# Fitting an antibody to ribosomal protein uS10

A phenylalanine on a helix, with a second on the neighboring strand, gave this site its character. The target was small ribosomal subunit protein uS10 from Verrucomicrobiota incertae sedis, or possibly one domain of it, and the binder was an antibody Fv. Every structure and outcome here was computed, so experiments might tell a different story.

Target sequence: MENSNLSKLKNKIRIILRSYHYKNIIEAVNNIMSIAFKTGSVFKGPVPLPVIKKKFAVNRSPHSDKESMDIFEIRIYKRLLDIIQPSPSTVDELKKLNLSSGVDINIII

Starting antibody: VH: EVQLVESGGGLVQPGGSLRLSCAASGYTIDDYNIHWVRQAPGKGLEWIGGISPLSDYTIFSPKFKGRFTISADTSKNTAYLQMNSLRAEDTAVYYCARSEPGGNFKYWGQGTLVTVSS VL: DIQMTQSPSSLSASVGDRVTITCRASSSVSSIKVHWYQQKPGKAPKLLIYSDSNLASGVPSRFSGSRSGTDFTLTISSLQPEDFATYYCQQSYTPFTFGQGTKVEIK

Folding the sequences together gives this model.
Amino acid sequence: MENSNLSKLKNKIRIILRSYHYKNIIEAVNNIMSIAFKTGSVFKGPVPLPVIKKKFAVNRSPHSDKESMDIFEIRIYKRLLDIIQPSPSTVDELKKLNLSSGVDINIII
Amino acid sequence: EVQLVESGGGLVQPGGSLRLSCAASGYTIDDYNIHWVRQAPGKGLEWIGGISPLSDYTIFSPKFKGRFTISADTSKNTAYLQMNSLRAEDTAVYYCARSEPGGNFKYWGQGTLVTVSS
Amino acid sequence: DIQMTQSPSSLSASVGDRVTITCRASSSVSSIKVHWYQQKPGKAPKLLIYSDSNLASGVPSRFSGSRSGTDFTLTISSLQPEDFATYYCQQSYTPFTFGQGTKVEIK
């Protein structure tokens, strides 16, 4: 009895999604939520994590001149989703998941 | 030990609103999805929708989208079905059911009757 | 949406008969799982079979389920007087849908 309850409490899948493409990450999150729900698993989230911003400076002129540089920014969007006590069906369906190009998924068990 | 008890049914006029409750005991609703299923008198079972209580994620049969909402209060171990713009065809027994892994319904409430009549 | 077409809508059988009830899914999506319920008048449905063929706890072994393609079958190997009820199939691919029901009458 107690061992079954402890095993139940330890079974959590944490999913971290990263993408340069806002539309793609939203679609991926929605697909994962749909899979979890249809397979009877409970989930928490999605939580939007802080956007990672990377800045690059590029010279406009033929000569290097910091005063005439363009600043470009790349944004990395992140989402966190926890699947609580995932069913075997949930795991099987997640293995079949086809994410849009440019979405990086990290699964922590 | 696991029990679901629906309440809040009754007589309501067309166009009215009603909120049903599904009180759970013997487990915490944090751990399972909860669904609403209805059955008109002499008719079959009809899935309305469900909720994942920790995320407030809801999904509905297309038939009910826009008129019905589902919510949960994990502190009260209770799920709710809010029904708006009720019509005579919404007359039914309303069940809540707990979704087991794989999407089956092992635990059901006893049902609560909603009658929409002028 | 996946529709479940259940047949027959009703049947009449004697105690001891083998009874077969069929549900056909409108789509061949391989991840569809079908569950079977028994409902007696004035009562909530009771789970009999889950995920096509698994017997639920406390359900007599005369009940069985099987699958062939998009056809799902509930079988009662030897009908008993307490098996008078209406039977429903339910598919667990969102949105969830139920078959129309099969009323089993015992003479």

H: and L: mark the antibody's heavy and light chains, and target residues have no prefix. Numbering is sequential along each chain and follows no antibody convention.

At the outset, H:Asn33, H:His35, H:Tyr57 and H:Ile59 surrounded the helical phenylalanine, Phe37. The CDR-H2 loop lay along the strand bearing Phe43, CDR-H3 met Thr39 and Ser87, and L:Tyr93 rested against Lys38. Each mutant was compared with the parent sequence, meaning the best design up to that point, and only an improvement replaced it.

## 1. H:S52T+H:E100I

Mutant H:S52T+H:E100I left predicted target binding essentially preserved. In CDR-H2, H:Ser52 had both touched Phe43 and hydrogen-bonded to its backbone. Threonine kept the touch but lost the bond. In CDR-H3, H:Glu100 had only grazed Gly40, whereas isoleucine reached Glu2, and L:Thr94 also settled against Phe37. The new packing may have offset the missing bond, though we could not separate the two changes.

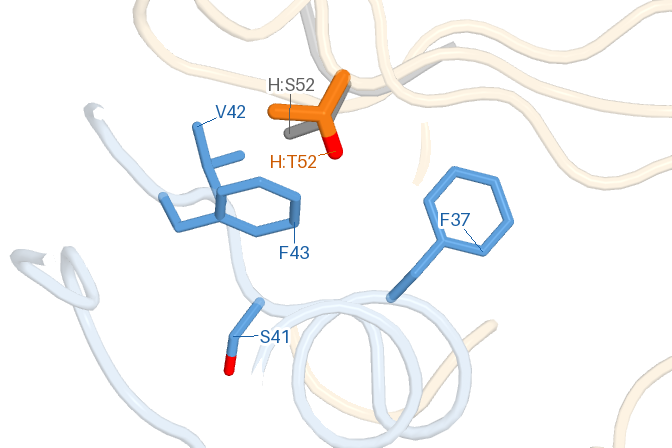
H:S52T beside Phe37, Ser41, Val42 and Phe43, with the old side chain gray, the new one orange and the target blue, as in all the close-ups. Throughout, dashed lines are the polar contacts of just the one model drawn; the text goes by what most predictions agree on, which may be fewer bonds.

## 2. H:S52L

Here was the takeaway for H:S52L: predicted binding deteriorated sharply. Leucine lay against both Phe37 and Phe43, which might sound like a good match for an aromatic surface. But its side chain cannot hydrogen-bond, and the link to the Phe43 backbone vanished. Since threonine had lost that link too without a net penalty, leucine's extra bulk was probably part of the trouble.

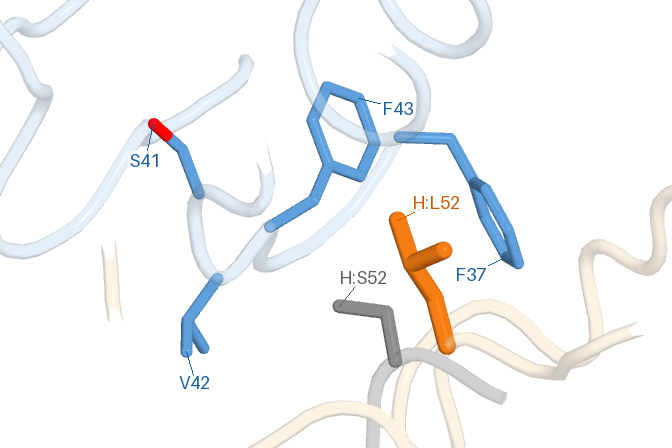
H:S52L with target residues Phe37, Ser41, Val42 and Phe43.

## 3. H:S52K

The effect of H:S52K on predicted binding was severely detrimental. Where serine had fitted against Phe43 and its backbone, the lysine mutant could not be placed reliably, leaving no new contacts to inspect. A long, charged side chain would plausibly be hard to accommodate beside two aromatic rings, where it would have to shed water.

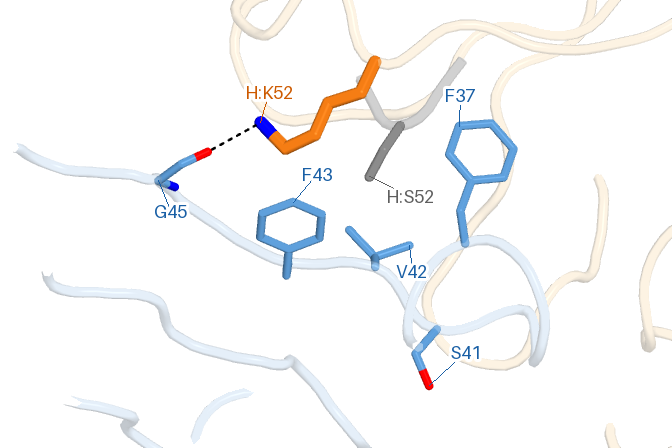
H:S52K with target residues Phe37, Ser41, Val42, Phe43 and Gly45.

## 4. H:S52R+L:S31D

Put simply, H:S52R+L:S31D made this binder stick less tightly in the prediction. Arginine touched Met33, Phe37 and Phe43 and bonded to the backbones of Phe43 and Gly45. In CDR-L1, L:Ser31 had skimmed Lys38 and Glu93, while the aspartate met Pro88.

The antibody also shifted. H:Pro101 gained Val42, Ile84 and Gln85, but H:Asn33 lost its bond to the Ser41 backbone, and H:Ser55 and H:Tyr57 both came away from Phe43. Arginine seemed to make its contacts at its neighbors' expense, although the aspartate may have shared the blame.

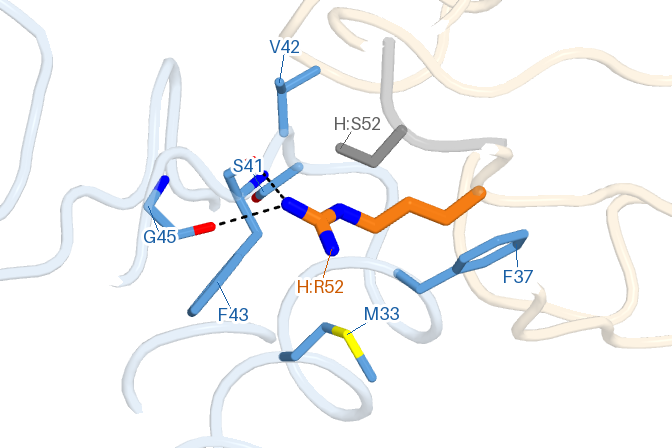
H:S52R with target residues Met33, Phe37, Ser41, Val42, Phe43 and Gly45.

## 5. H:Y57S+L:Y93F

Mutant H:Y57S+L:Y93F diminished predicted target binding. The ring of H:Tyr57, in CDR-H2, had spanned Met33, Phe37 and Phe43, and serine reached only Phe43. Over in CDR-L3, phenylalanine leaned on Lys38 just as L:Tyr93 had. Uncovering the hydrophobic patch was therefore the likelier cause, though neither change was tested alone.

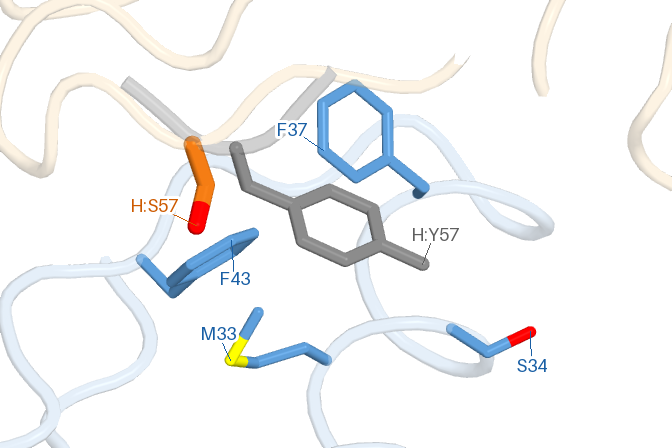
H:Y57S with target residues Met33, Ser34, Phe37 and Phe43.

## 6. H:S55L+H:G103Y

Here was the takeaway for H:S55L+H:G103Y: computed binding deteriorated badly. H:Ser55 in CDR-H2 had sat against Phe43, and H:Gly103 in CDR-H3 had just brushed Thr39. With both enlarged, no trustworthy arrangement of the complex emerged. Either side chain could have crowded the interface, and losing glycine could also have restricted the loop's shape.

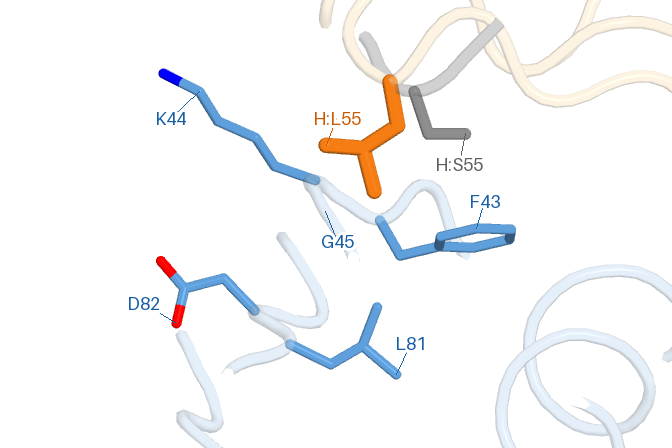
H:S55L, with the mutant laid onto the parent's pose, near Phe43, Lys44, Gly45, Leu81 and Asp82.

## 7. H:S52W+L:T94E

The effect of H:S52W+L:T94E on modelled binding was strongly detrimental. The largest side chain replaced the serine at the Phe43 backbone, and a negative charge replaced L:Thr94, a CDR-L3 residue at the fringe of Phe37 and Lys38. The antibody's position became too uncertain to read contacts. Crowding by tryptophan would fit the earlier large replacements, but glutamate's role remained unknown.

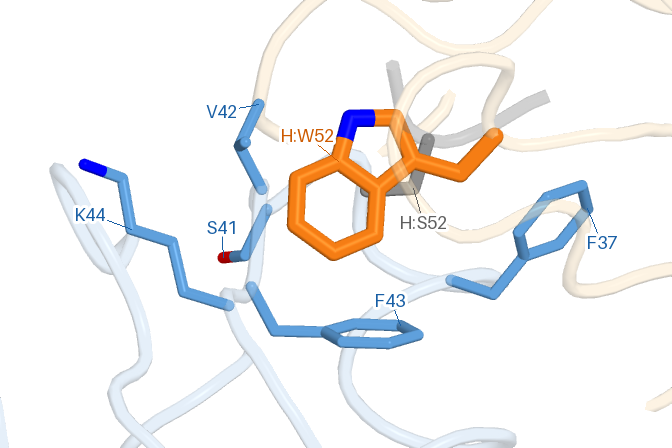
H:S52W with target residues Phe37, Ser41, Val42, Phe43 and Lys44.

## 8. H:G50I+H:Y57Q

Put simply, H:G50I+H:Y57Q was predicted to make the binder stick far less tightly. Both changes fell in CDR-H2, where H:Gly50 had been barely within reach of Phe37 and H:Tyr57 had covered it along with Met33 and Phe43. No convincing complex formed in the model. Isoleucine may have taken up room that Phe37 needed, while polar glutamine would be a poor substitute for a ring.

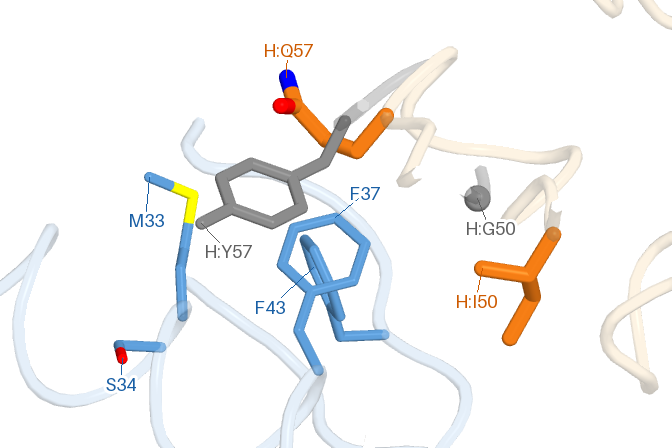
H:Y57Q and H:G50I with target residues Met33, Ser34, Phe37 and Phe43.

## 9. H:N33R+H:I51V

Mutant H:N33R+H:I51V greatly diminished predicted target binding. H:Asn33, in CDR-H1, had done two jobs, flanking Phe37 and bonding to the Ser41 backbone. H:Ile51, in CDR-H2, had hardly met Phe37. This mutant had no dependable binding mode either. Exchanging a short amide for a long cation looked more disruptive than trimming isoleucine to valine, but that was only an inference.

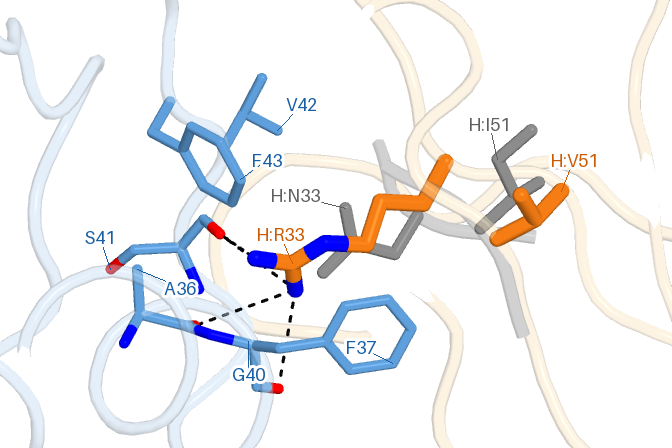
H:N33R and H:I51V with target residues Ala36, Phe37, Gly40, Ser41, Val42 and Phe43.

## 10. H:G102A

Here was the takeaway for H:G102A: predicted binding held roughly steady. This CDR-H3 glycine had formed a main-chain hydrogen bond with the Thr39 backbone. Alanine lost it and only brushed Lys38 and Thr39. Meanwhile, H:Asn33 gained a bond to the Phe37 backbone, and H:Ser52 came against that residue, so a small readjustment apparently covered the loss.

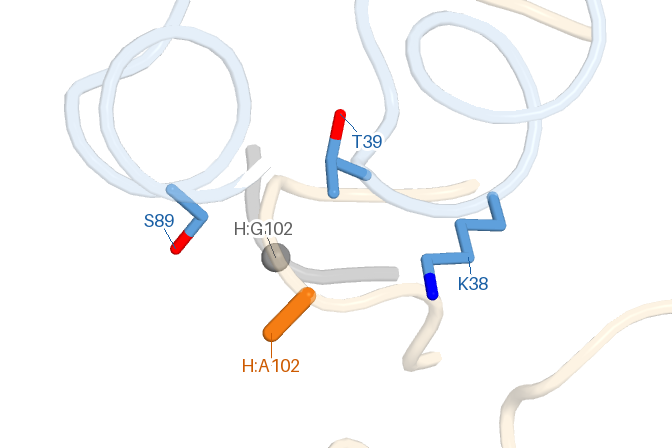
H:G102A with target residues Lys38, Thr39 and Ser89.

## 11. H:L54F

The effect of H:L54F on predicted binding was about neutral. In CDR-H2, leucine had lain across Val42 and Lys44, and phenylalanine kept only Lys44. H:Ser52 gave up its Phe43 bond and touched Phe37, while H:Ser55 picked up bonds to the backbones of Phe43 and Gly45. One serine seemed able to take over the other's hold on the strand.

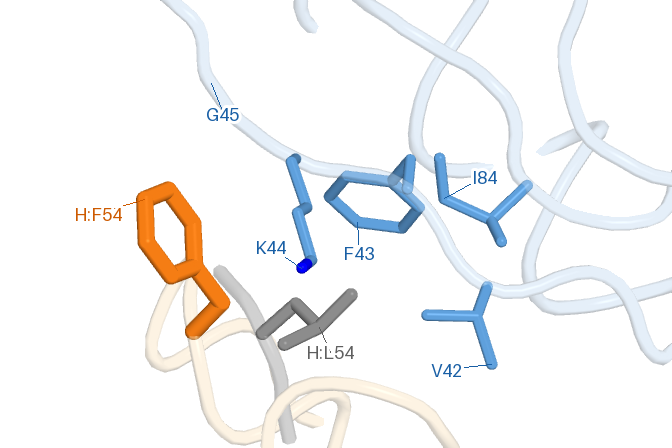
H:L54F with target residues Val42, Phe43, Lys44, Gly45 and Ile84.

## 12. L:S92N

Put simply, L:S92N made this binder stick more tightly in the model. The serine in CDR-L3 had scarcely reached Lys38, and the somewhat longer asparagine rested against it. A polar amide is a reasonable neighbor for lysine, since it adds contact without a repelling charge. Across the interface, H:Asn33 gained Val42 and H:Ser55 bonded to the Gly45 backbone, suggesting a better overall fit. This mutant became the parent sequence.

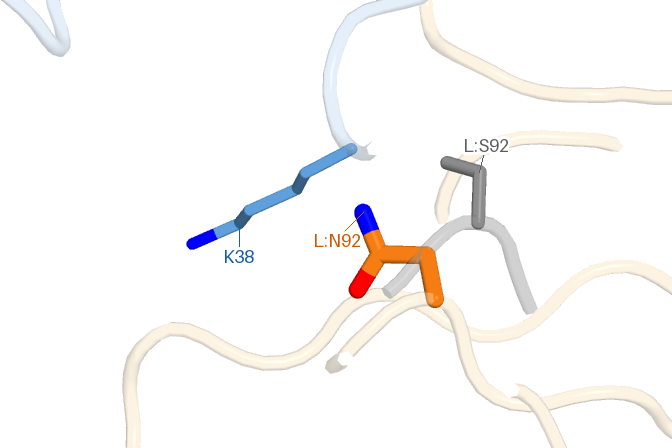
L:S92N with target residue Lys38.

## 13. H:S52T+H:S99P

Mutant H:S52T+H:S99P diminished computed target binding relative to the new parent. Threonine again lost the Phe43 backbone bond, and it also dropped the Phe37 contact that serine now made. In CDR-H3, H:Ser99 had grazed Gly40, but proline made no consistent contact. The antibody moved, bringing L:Thr94 onto Lys38 and taking H:Leu54 off Val42. Threonine had been tolerated in different company, so proline's backbone constraint may have contributed.

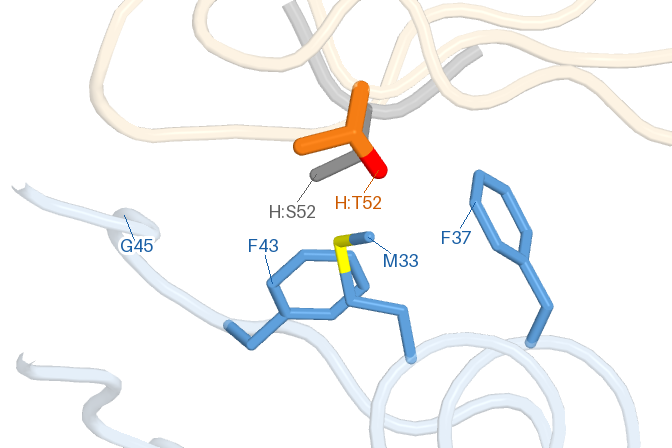
H:S52T, with the old binder laid onto the new pose, near Met33, Phe37, Phe43 and Gly45.

## 14. H:S55T+H:G103S

Here was the takeaway for H:S55T+H:G103S: predicted binding deteriorated. Threonine kept Phe43 and added Lys44, but forfeited serine's bond to the Gly45 backbone. H:Gly103 had lightly skirted Lys38, Thr39 and Gly40, whereas its replacement bonded to the backbones of Lys38 and Gly40. H:Asn33 lost Val42.

The new hydrogen bonds were evidently not enough. Both heavy-chain gains that had accompanied L:S92N were gone, and enlarging this pair of positions had again proved costly, though we could not say which mattered more.

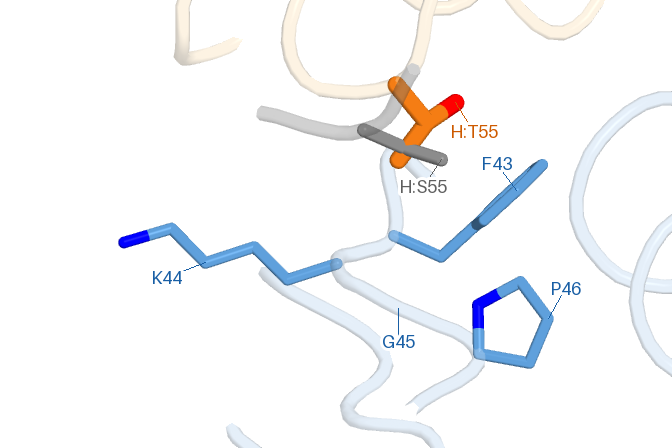
H:S55T with target residues Phe43, Lys44, Gly45 and Pro46.

## 15. L:K33R

The effect of L:K33R on modelled binding was essentially neutral. This CDR-L1 lysine had no persistent partner on the target. Arginine brought its positive charge close to that of Lys96, an unpromising pairing, but water may have screened the repulsion at the edge of the interface. The change was not kept.

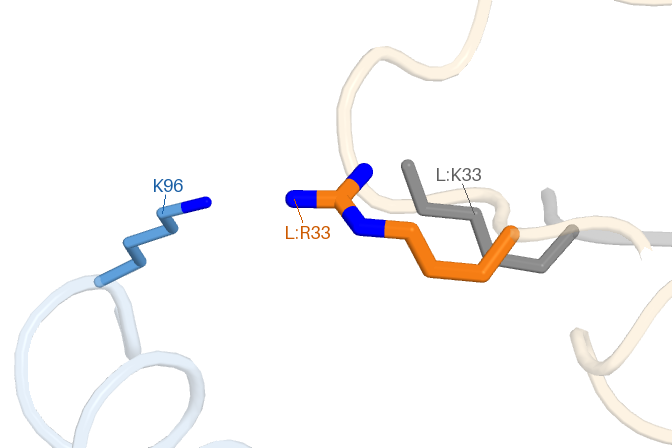
L:K33R with target residue Lys96.

## 16. H:S52N+H:N104Y

Put simply, H:S52N+H:N104Y was predicted to make the binder stick more tightly. Asparagine retained serine's contacts with Phe37 and Phe43, kept the Phe43 backbone bond and added Val42. Its compact amide seemed to suit a spot needing polarity without much bulk. In CDR-H3, neither H:Asn104 nor the tyrosine consistently touched the target, though an indirect contribution remained possible.

The light chain engaged further, with L:Ser31 bonding to Glu93 and Lys96, and L:Asn92 to the Lys38 backbone. Against that, H:Asn33 lost Val42 and H:Ser55 lost its Gly45 bond. Both changes were carried forward, with the credit belonging to the pair.

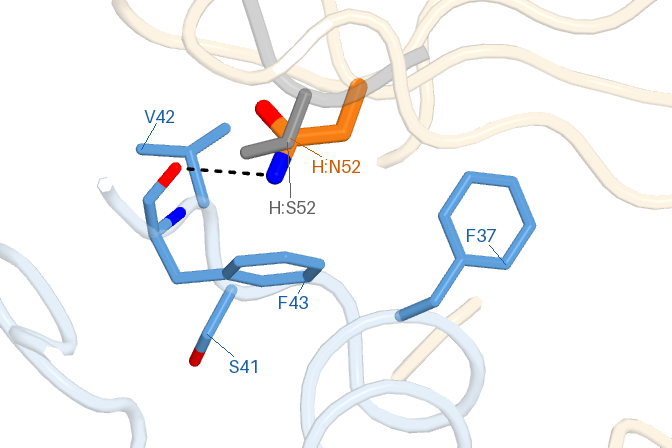
H:S52N with target residues Phe37, Ser41, Val42 and Phe43.

## What this target wanted

The best design combined L:S92N+H:S52N+H:N104Y. It was predicted to bind better than the starting antibody, with moderate confidence in the modelled interface.

Final antibody: VH: EVQLVESGGGLVQPGGSLRLSCAASGYTIDDYNIHWVRQAPGKGLEWIGGINPLSDYTIFSPKFKGRFTISADTSKNTAYLQMNSLRAEDTAVYYCARSEPGGYFKYWGQGTLVTVSS VL: DIQMTQSPSSLSASVGDRVTITCRASSSVSSIKVHWYQQKPGKAPKLLIYSDSNLASGVPSRFSGSRSGTDFTLTISSLQPEDFATYYCQQNYTPFTFGQGTKVEIK

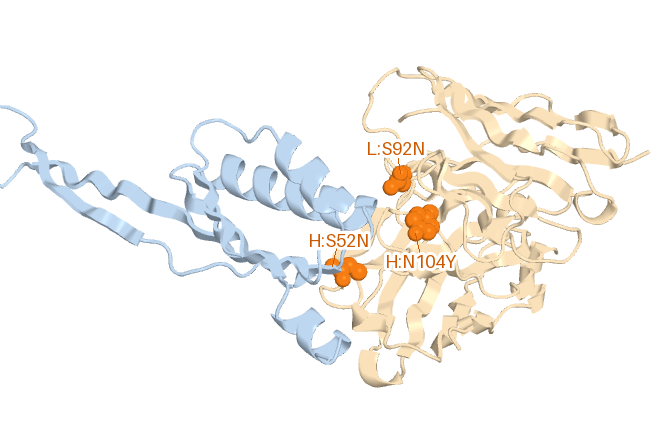
The whole final complex, with the target pale blue, the binder pale orange and side chains that differ from the start as orange spheres.

The predictions favored enclosing Phe37, here with H:Asn33, H:His35, H:Ile59 and L:Phe96, and keeping an aromatic ring at H:Tyr57 across Met33, Phe37 and Phe43. Along the strand, they favored compact polar side chains, with H:Asn33 bonding to the Ser41 backbone and H:Asn52 to that of Phe43. Either leucine or phenylalanine served at H:54, beside Lys44.

On the light chain, the favored arrangement gathered L:Asn92, L:Tyr93, L:Pro95 and L:Phe96 around Lys38, with the hydroxyl of L:Ser31 meeting Glu93 and Lys96. The clearest thing to avoid was a large side chain at H:52, whether oily or charged. Mutants that enlarged H:Asn33, H:Gly50, H:Ser55 or H:Gly103, or removed the H:Tyr57 ring, also fared poorly in the predictions, although those changes always came in pairs. Added contacts seemed to help only when the surrounding fit survived.